Editing a minibinder against a DUF2846 domain-containing protein

The target is a DUF2846 domain-containing protein from Idiomarina seosinensis.

Target sequence: MNKLWFSSAPIILFLSSCAFTPATPTIETTYDPYLETEMITAGPFDISYALSWDVNKGTSDGDSVYLIYFTRNGALDSQSTDWLYLENHELYFLIDNQSYHVGSGSHDGNVMTTSSGSPYALETLSYQVKPEFIRKLSQGKSISGRVGSTEFTMSSEQLSILEKFVSRHL

Starting binder: MNKREDRKIFYFLLYKAESKGDLEDLEEAQEEFLEALEKRGESELDEIFEKAFKKWVEKYKEKVEER

The two are predicted to dock like this:
């Protein structure tokens, strides 16, 4: 008779460690027929409940532009009405212990309301990047970053999706 | 979230116009985006888009002034 201990331990550990579990990222293609724009997106790459980012290839009229895009939903964190990135939104990556400065990008903020009328901040950060930089990210074995004062690390699952994005669309 | 996706497309169009290096292309990108919003039934001129455009134009002019 085989004693199988695996069924209890994995379930218990998984449930007890689920304070924050990043979603599995995907590669999705959308098309806006009014702007005749195709957007291919790898992500979301969750950093926290409130903060995520993605990598995008937008194409219109045969011209492609690549961007890294962060979304912070203040309704999902304790500083819900604060502008966390207005004054500092510099983006850096560490790729295999080498620092890369992406830049300050563009910050856009909006005050939103929940269905109950409570205000919260929605912030988005946009960074135009060259495809060569996205390729460099995809080739890294260890990738971390900092946006403003927020540090994050890419998981192997997130890196795998980024590698597929580069292989398929670059 | 409609606003998140609209802003992503807005910045894509602005970055595309910036890569061509022409202020006329920036104005065209704004007009195209506003037309698309109107066709979707959103007729209000959004304060967000006006602010973002002004900020972006100011950054572009600073680059041209070599500062």
């Amino acid at each position: 008779m085989n004693k199988l201990w695996f069924s209890s331990a994995p379930i218990i550990l998984f449930l007890s460690s689920c304070a924050f579990t990043p979603a599995t990222p995907t590669i999705e293609t959308t098309y806006d027929p009014y702007l005749e724009t195709e957007m291919i997106t790898a992500g979301p790459f969750d950093i926290s409940y409130a903060l995520s980012w993605d990598v995008n290839k937008g194409t219109s009229d045969g011209d492609s532009v690549y961007l890294i895009y962060f979304t912070r939903n203040g309704a999902l964190d304790s500083q819900s009405t604060d502008w966390l990135y207005l004054e500092n939104h510099e983006l850096y990556f560490l790729i295999d212990n080498q620092s890369y400065h992406v830049g300050s990008g563009s910050h856009d903020g909006n005050v939103m309301t929940t269905s109950s009328g409570s205000p919260y901040a929605l912030e988005t950060l946009s960074y135009q990047v060259k495809p060569e930089f996205i390729r460099k990210l995809s080739q890294g074995k260890s990738i971390s970053g900092r946006v403003g004062s927020t540090e994050f690390t890419m998981s192997s699952e997130q890196l795998s999706i980024l590698e597929k994005f580069v292989s398929r669309h670059l | 979230m409609n606003k998140r996706e609209d802003r992503k497309i807005f910045y894509f169009l602005l970055y595309k116009a910036e890569s061509k290096g022409d202020l006329e292309d920036l104005e065209e990108a704004q007009e195209e985006f506003l037309e698309a919003l109107e066709k979707r039934g959103e007729s209000e001129l959004d304060e967000i888009f006006e602010k973002a455009f002004k900020k972006w134009v100011e950054k572009y002019k600073e680059k041209v002034e070599e500062r």

Nothing here has been measured: every structure and every effect on binding comes from a prediction.

Round 1. Under Y15R and R40K, predicted binding is impaired. The binder trades an aromatic ring for a positive charge in helix 1 and shortens a basic side chain in helix 2. Neither the starting design nor the variant docks convincingly, so there are no reliable contacts to explain the drop. The starting design is the incumbent.

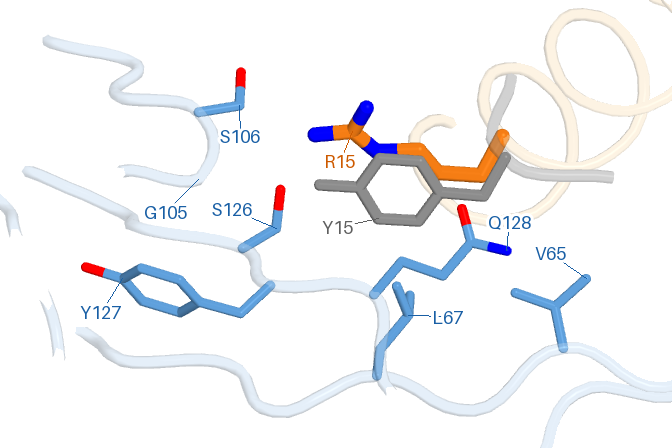
Y15R near target Val65, Leu67, Ser106, Ser126 and Gln128, with the old side chain gray, the new one orange and target residues blue. Only one of the repeated predictions is pictured each time, with dashes for its possible hydrogen bonds; the discussion ignores those that don't recur across predictions.

Round 2. When K8A is modeled, the complex is destabilized. Alanine removes the charge and reach of the binder's Lys8 in helix 1, but with the pose uncertain we cannot point to a lost partner.

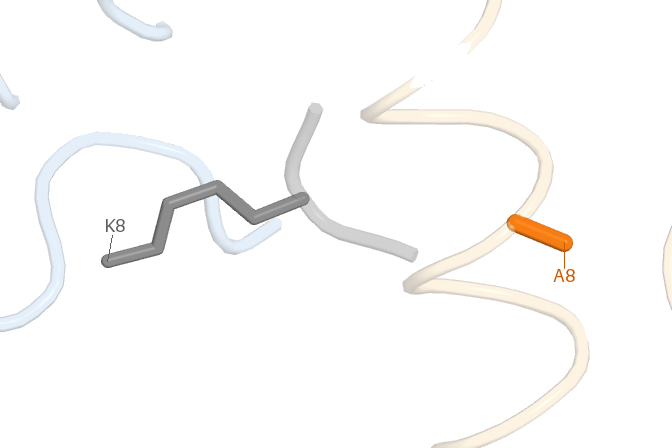
K8A, with the old binder laid onto the new pose and no target residue close enough to draw.

Round 3. If F12I is made, binding is likely to be comparable. This helix 1 position stays hydrophobic, going from a flat ring to a branched chain. The binder still has no settled place on the target, and the edit is not kept.

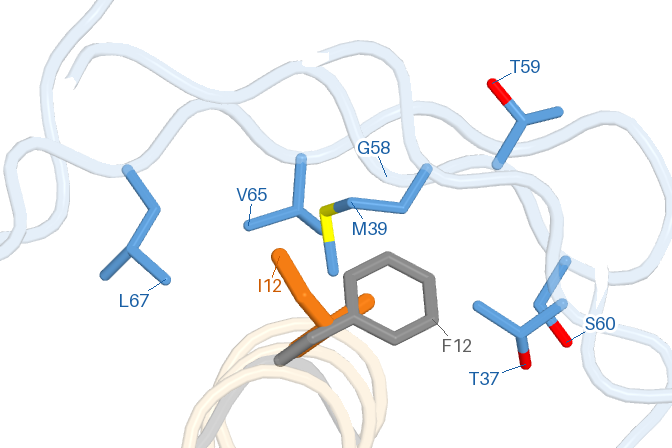
F12I beside target Thr37, Met39, Gly58, Val65 and Leu67.

Round 4. With F12W and F33L, predicted binding is weakened. The binder's ring at position 12 grows, while a ring in helix 2 gives way to leucine. Without a dependable pose or either edit alone, the cause stays open.

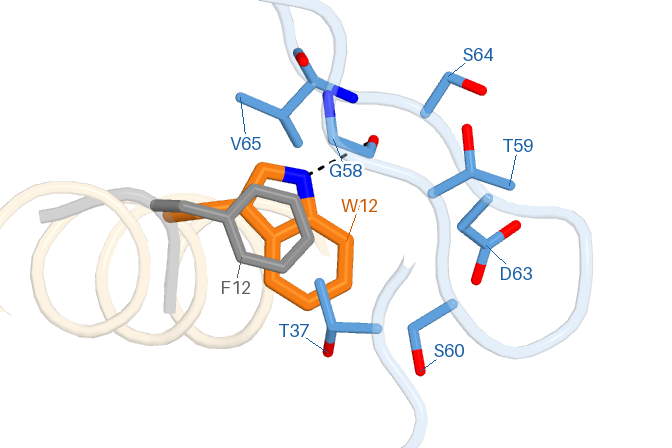
F12W beside target Thr37, Gly58, Ser60, Asp63 and Val65.

Round 5. Modeling R4W with R40W gives a less stable complex. Each of the binder's first two helices exchanges an arginine for a bulky indole. The added hydrophobic surface produces no credible docking, and both edits are dropped.

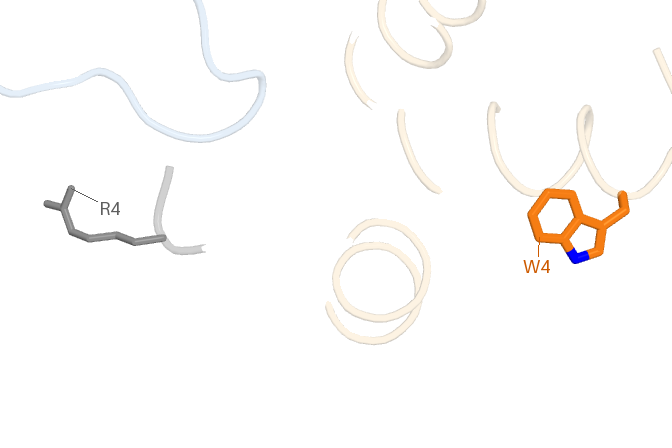
R4W, with the old binder laid onto the new pose and no target residue within drawing range.

Round 6. If R4N and F33M are made, binding is expected to be about the same. The binder gets a short neutral amide in helix 1 and a flexible hydrophobe in helix 2. Its placement remains unresolved, and the incumbent stands.

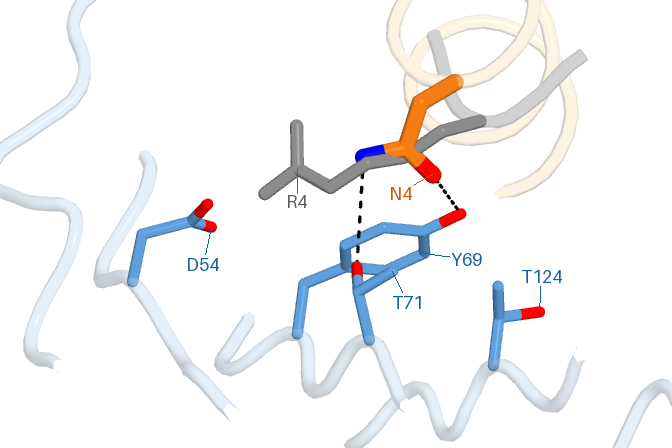
R4N near target Asp54, Tyr69, Thr71 and Thr124.

Round 7. Predicted binding is preserved under F12V. Valine, like isoleucine, shrinks the binder's position 12 at no apparent cost, though a tie between two poorly docked designs says little about what the site prefers. Phe12 stays.

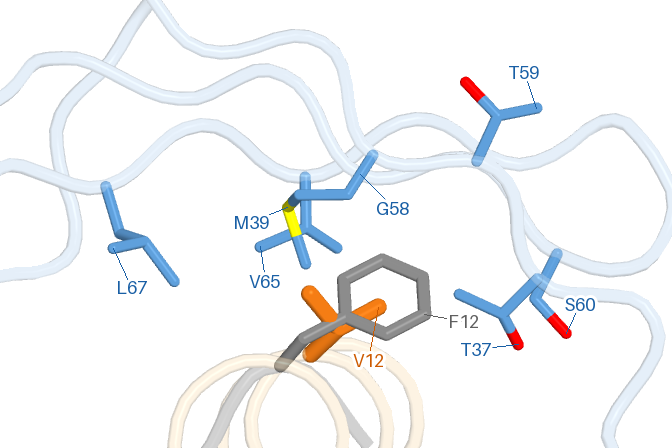
F12V beside target Thr37, Met39, Gly58, Val65 and Leu67.

Round 8. When Y11N and K39L are modeled, the complex loses stability. The binder gives up an aromatic ring in helix 1 and a charge in helix 2. Again the pose is too uncertain for contacts to tell us why.

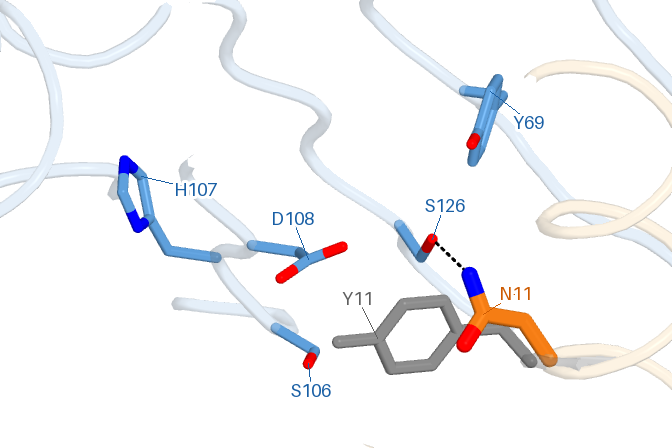
Y11N near target Tyr69, Ser106, His107, Asp108 and Ser126.

Round 9. With R4K and R40L, binding is likely to be poorer. The binder's position 4 keeps its charge, while position 40 turns hydrophobic. No trustworthy interface appears, and the starting design remains the incumbent.

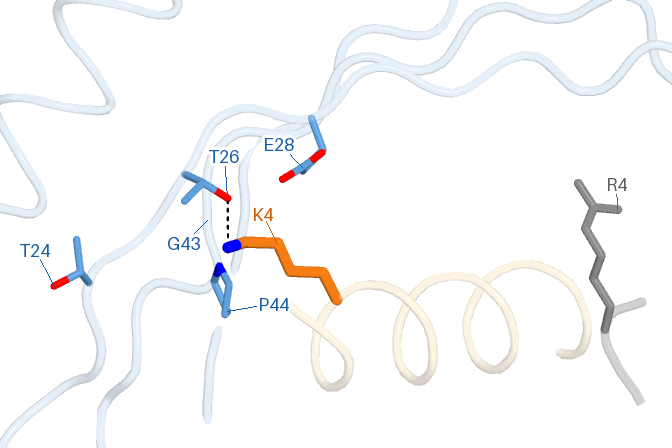
R4K near target Thr24, Thr26, Glu28, Gly43 and Pro44, with the old binder laid onto the new pose.

Round 10. Under K3F and E32K, predicted binding is greatly improved. The binder now adopts a well-defined pose. Its Phe3, near the start of helix 1, rests against target Asn110, Met112 and Leu122, a largely hydrophobic patch that plausibly suits a ring better than a lysine. Its Lys32, in helix 2, only grazes target Leu35, although the charge reversal could help at a distance, since the target is acidic. The edits arrive together, so neither can claim the gain alone. Both go into the new incumbent.

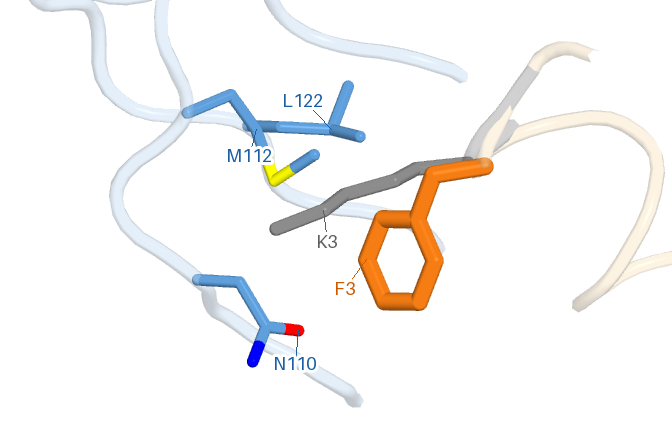
K3F with target Asn110, Met112 and Leu122.

Round 11. When R7D and F12I are modeled, the complex is strongly destabilized. In the incumbent, the binder's Arg7 hydrogen-bonds to target Asn110, Thr124 and the backbone of Asp108; Asp7 holds no lasting contact. The binder's Phe12 lies across target Thr37, Met39, Gly58, Thr59, Ser60 and Val65, whereas Ile12 merely brushes Asn110 and Val111, which suggests that the whole helix has moved. Binder Phe3 also comes off target Asn110 and Met112, and binder Tyr15 off Ser126. A carboxylate repelled by target Asp108 is a reasonable suspect, though the pairing prevents proof. Neither edit is kept.

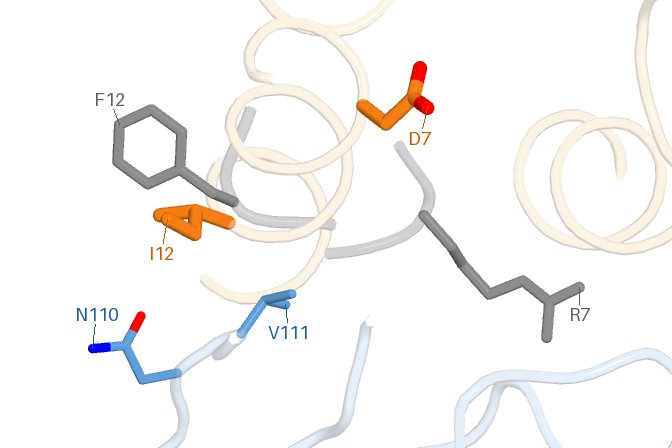
F12I and R7D, with target Asn110 and Val111 drawn and the old binder laid onto the new pose.

Round 12. If R7Q is made, binding is likely to be better. The binder's Gln7 gives up the arginine's hydrogen bonds to target Asn110 and the Asp108 backbone, keeps the one to Thr124, and now both packs against and hydrogen-bonds to Tyr69. Elsewhere, binder Lys55 gains a bond to the backbone of target His107. Against that, binder Phe3 leaves target Asn110, Lys8 leaves target Met39, and the Arg4 backbone loses its bond to target Tyr69. A positive charge is evidently dispensable at position 7. My reading is that a shorter, neutral amide fits well between the two target hydroxyls, while still offering the hydrogen-bond donor that aspartate lacks. This variant becomes the incumbent.

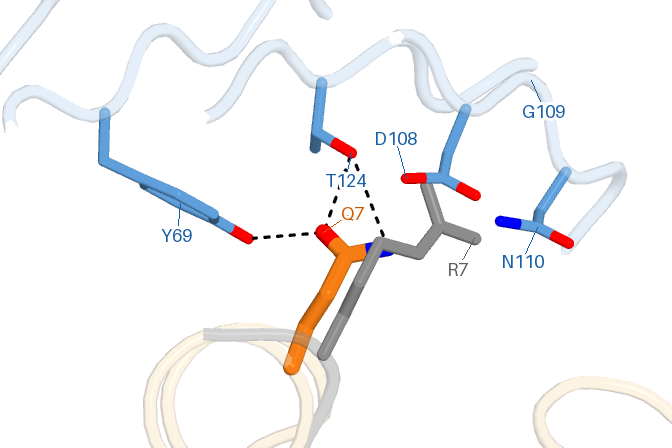
R7Q among target Tyr69, Asp108, Gly109, Asn110 and Thr124.

Round 13. Predicted binding is impaired under F12Y and Y15N. The binder's Tyr12 retains the phenylalanine's packing and adds hydrogen bonds to target Ser60 and the backbones of Ser60 and Asp63. Binder Gln7 and Lys16 also gain bonds, to target Asp108 and Ser60 respectively. But where binder Tyr15 covers target Val65, Leu67 and Gln128, Asn15 reaches only Gln128, and binder Phe3 and Arg4 slip off target Met112 and Tyr69. The lost hydrophobic cover probably outweighs the new polar contacts, which must compete with water, although the two edits cannot be separated. The incumbent stays.

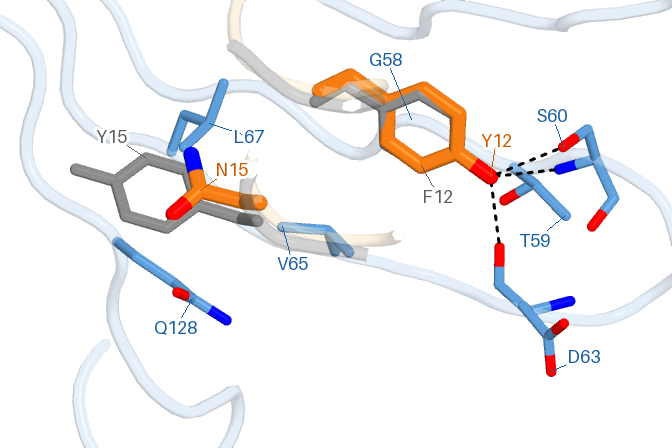
F12Y and Y15N with target Gly58, Ser60, Asp63, Val65, Leu67 and Gln128.

Round 14. When R40H is modeled, the complex is severely destabilized. The binder's Arg40, in helix 2, forms a salt bridge with target Asp32 and lies against Tyr34. With histidine there, the binder no longer docks reliably at all. Histidine is shorter and mostly uncharged at neutral pH, so it presumably cannot replace that bridge. Because this is a lone edit, it is good evidence that the position matters, and Arg40 is retained.

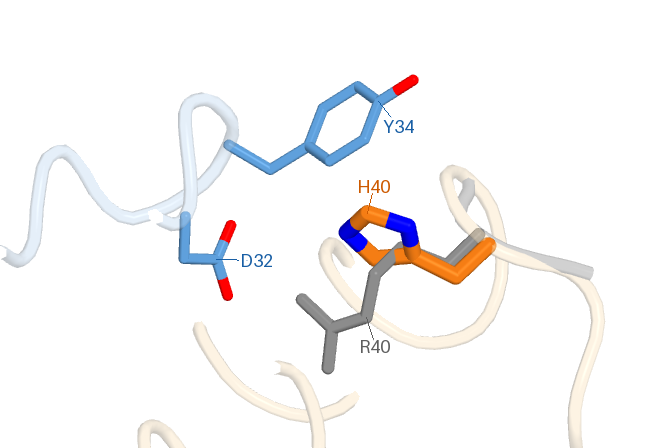
R40H near target Asp32 and Tyr34, with the variant laid onto the earlier design's pose.

Round 15. If R4W and K8N are made, binding is expected to be poorer. The binder's Arg4 packs against target Tyr69 and Thr71; Trp4 keeps Thr71 but exchanges Tyr69 for Leu122. Binder Asn8 preserves the lysine's hydrogen bond to target Asn56 and its contact with Tyr69, but loses the salt bridge to Asp54. Binder Ile9, Tyr15 and Trp56 pick up packing on target Met39, Ser126 and Ser106 respectively, while binder Phe3 lets go of Met112. The missing bridge is a plausible cause, consistent with K8A, but the tryptophan may share the blame. Both edits are discarded.

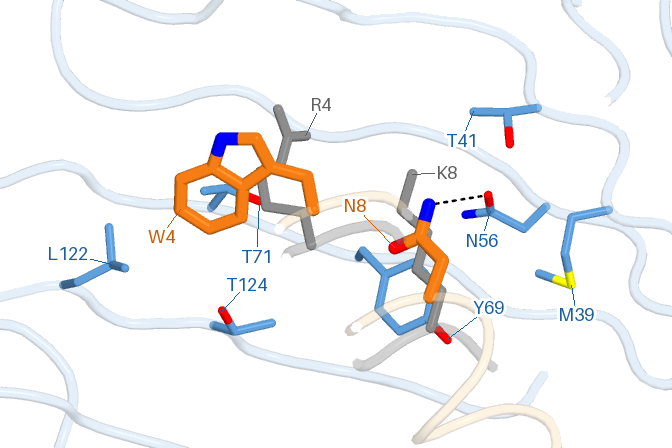
R4W and K8N with target Met39, Thr41, Asn56, Tyr69, Thr71 and Leu122.

Round 16. Under K32V, predicted binding is reduced. The binder's Val32 sits properly against target Leu35, which the lysine hardly reaches, and binder Trp56 settles onto target Ser106, while binder Phe3 loses Met112. The local contacts do not explain the result. Lysine may contribute through its charge near an acidic target, or simply by being a better helix former than β-branched valine. Lys32 stays.

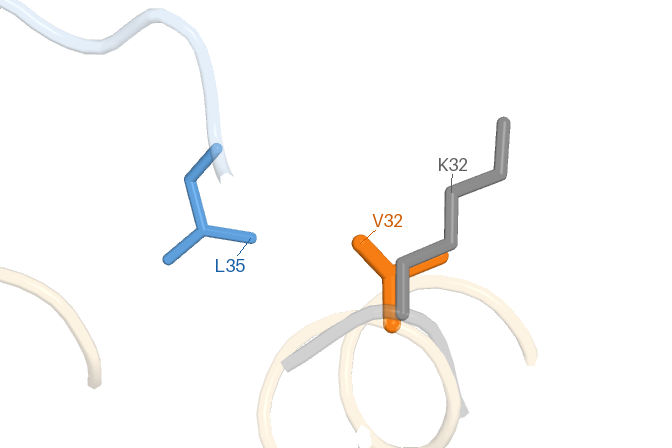
K32V next to target Leu35.

Round 17. When F12I and W56E are modeled, the complex is stabilized. The binder's Ile12 releases target Thr37, Thr59 and Ser60, keeps Met39, Gly58 and Val65, and adds Leu67, concentrating its packing on the hydrophobic part of the sheet. In helix 3, binder Trp56 makes only glancing contact with target Ser106, whereas Glu56 hydrogen-bonds to it. Binder Tyr15 also gains a bond to Ser106, and binder Lys8 and Phe33 gain packing on target Leu67 and Leu35 respectively. Both edits make chemical sense, but neither is tested alone in a docked design, so the gain belongs to the pair. Isoleucine can evidently fit here, which strengthens the suspicion against Asp7 in round 11. Both edits join the incumbent.

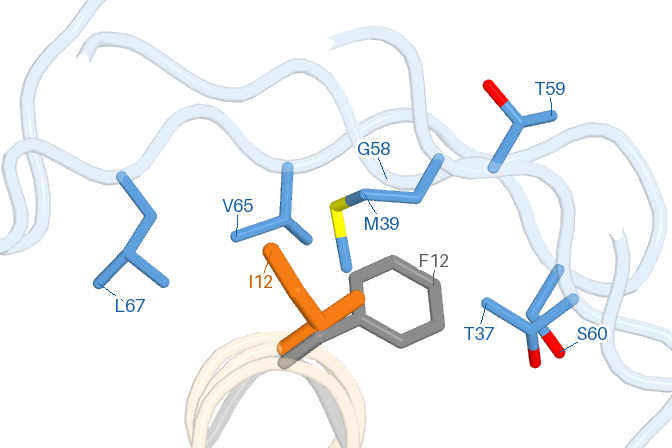
F12I against target Met39, Gly58, Val65 and Leu67, with Thr37, Thr59 and Ser60 also drawn.

Round 18. If K16I and R40M are made, binding is likely to be much poorer. The binder's Lys16, in helix 1, forms salt bridges with target Asp61 and Asp63 and hydrogen-bonds to the backbone of Ser60, while binder Arg40 pairs with target Asp32. Neither hydrophobic replacement can answer a carboxylate, and the defined pose disappears. R40H alone has a similar effect, so we cannot tell how much the loss of Lys16 adds. The incumbent is unchanged.

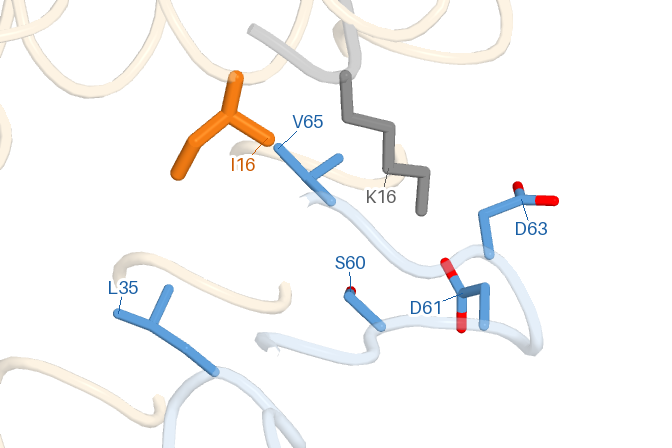
K16I near target Leu35, Ser60, Asp61, Asp63 and Val65, with the variant laid onto the earlier design's pose.

Round 19. Predicted binding is preserved under R4V and A52L. The binder's Val4 keeps the arginine's contact with target Tyr69 but loses Thr71, and in helix 3 Leu52 leans on target Asp108, which alanine scarcely reaches. Binder Gln7 gains a hydrogen bond to Asp108 and loses packing on target Thr124. Binder Tyr11 moves from Asp108 to target Leu67, and binder Tyr15 gains a bond to target Ser126. The exchanges appear to cancel, and the edits are not kept.

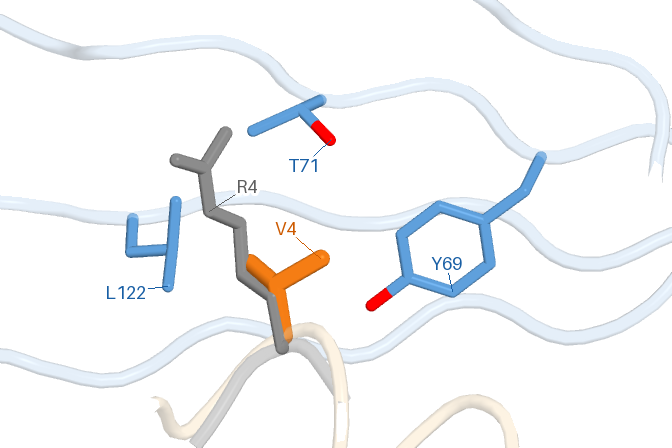
R4V near target Tyr69, Thr71 and Leu122.

The best design overall is the one from round 17, carrying K3F, R7Q, F12I, E32K and W56E. It has a confidently modeled interface and is predicted to bind far better than the starting design.

Final binder: MNFREDQKIFYILLYKAESKGDLEDLEEAQEKFLEALEKRGESELDEIFEKAFKKEVEKYKEKVEER

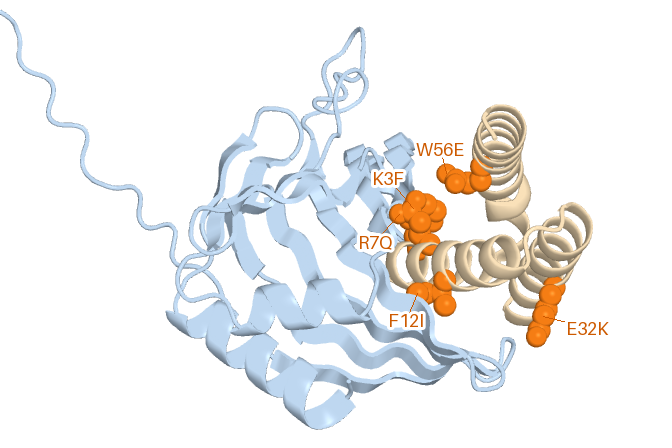
The final complex, with the target pale blue, the binder pale orange and the side chains that differ from the start as orange spheres.

For this target, the predictions favor a helix laid across the β-sheet, with hydrophobic side chains over its nonpolar patches. In the binder's helix 1, that means Phe3 on target Met112 and Leu122, Ile12 on Met39, Val65 and Leu67, and Tyr15 on Val65 and Leu67. The edits at these positions in docked designs all come in pairs, so their individual worth is inferred. At binder position 7, a neutral amide reaching target Tyr69 and Thr124 is preferred to arginine.

The predictions also favor long, basic side chains facing the target's aspartates: binder Arg40 with Asp32, Lys8 with Asp54, Lys16 with Asp61 and Asp63, and Lys55 with Asp108. Arg40 has the clearest support, while Lys55 is never varied. Around target Ser106, polar partners such as binder Glu56 and Lys59 fit, and binder Tyr11 packs there while hydrogen-bonding to Asp108. Binder position 32 does better with lysine than valine despite little direct contact, and positions 4 and 52 seem to allow some latitude.

The changes the predictions discourage are removing those basic side chains, placing an acid at binder position 7 beside target Asp108, and shrinking binder Tyr15 to a small polar residue. Extra packing or hydrogen bonds are not expected to help if they come at the cost of a salt bridge or of hydrophobic cover on the sheet.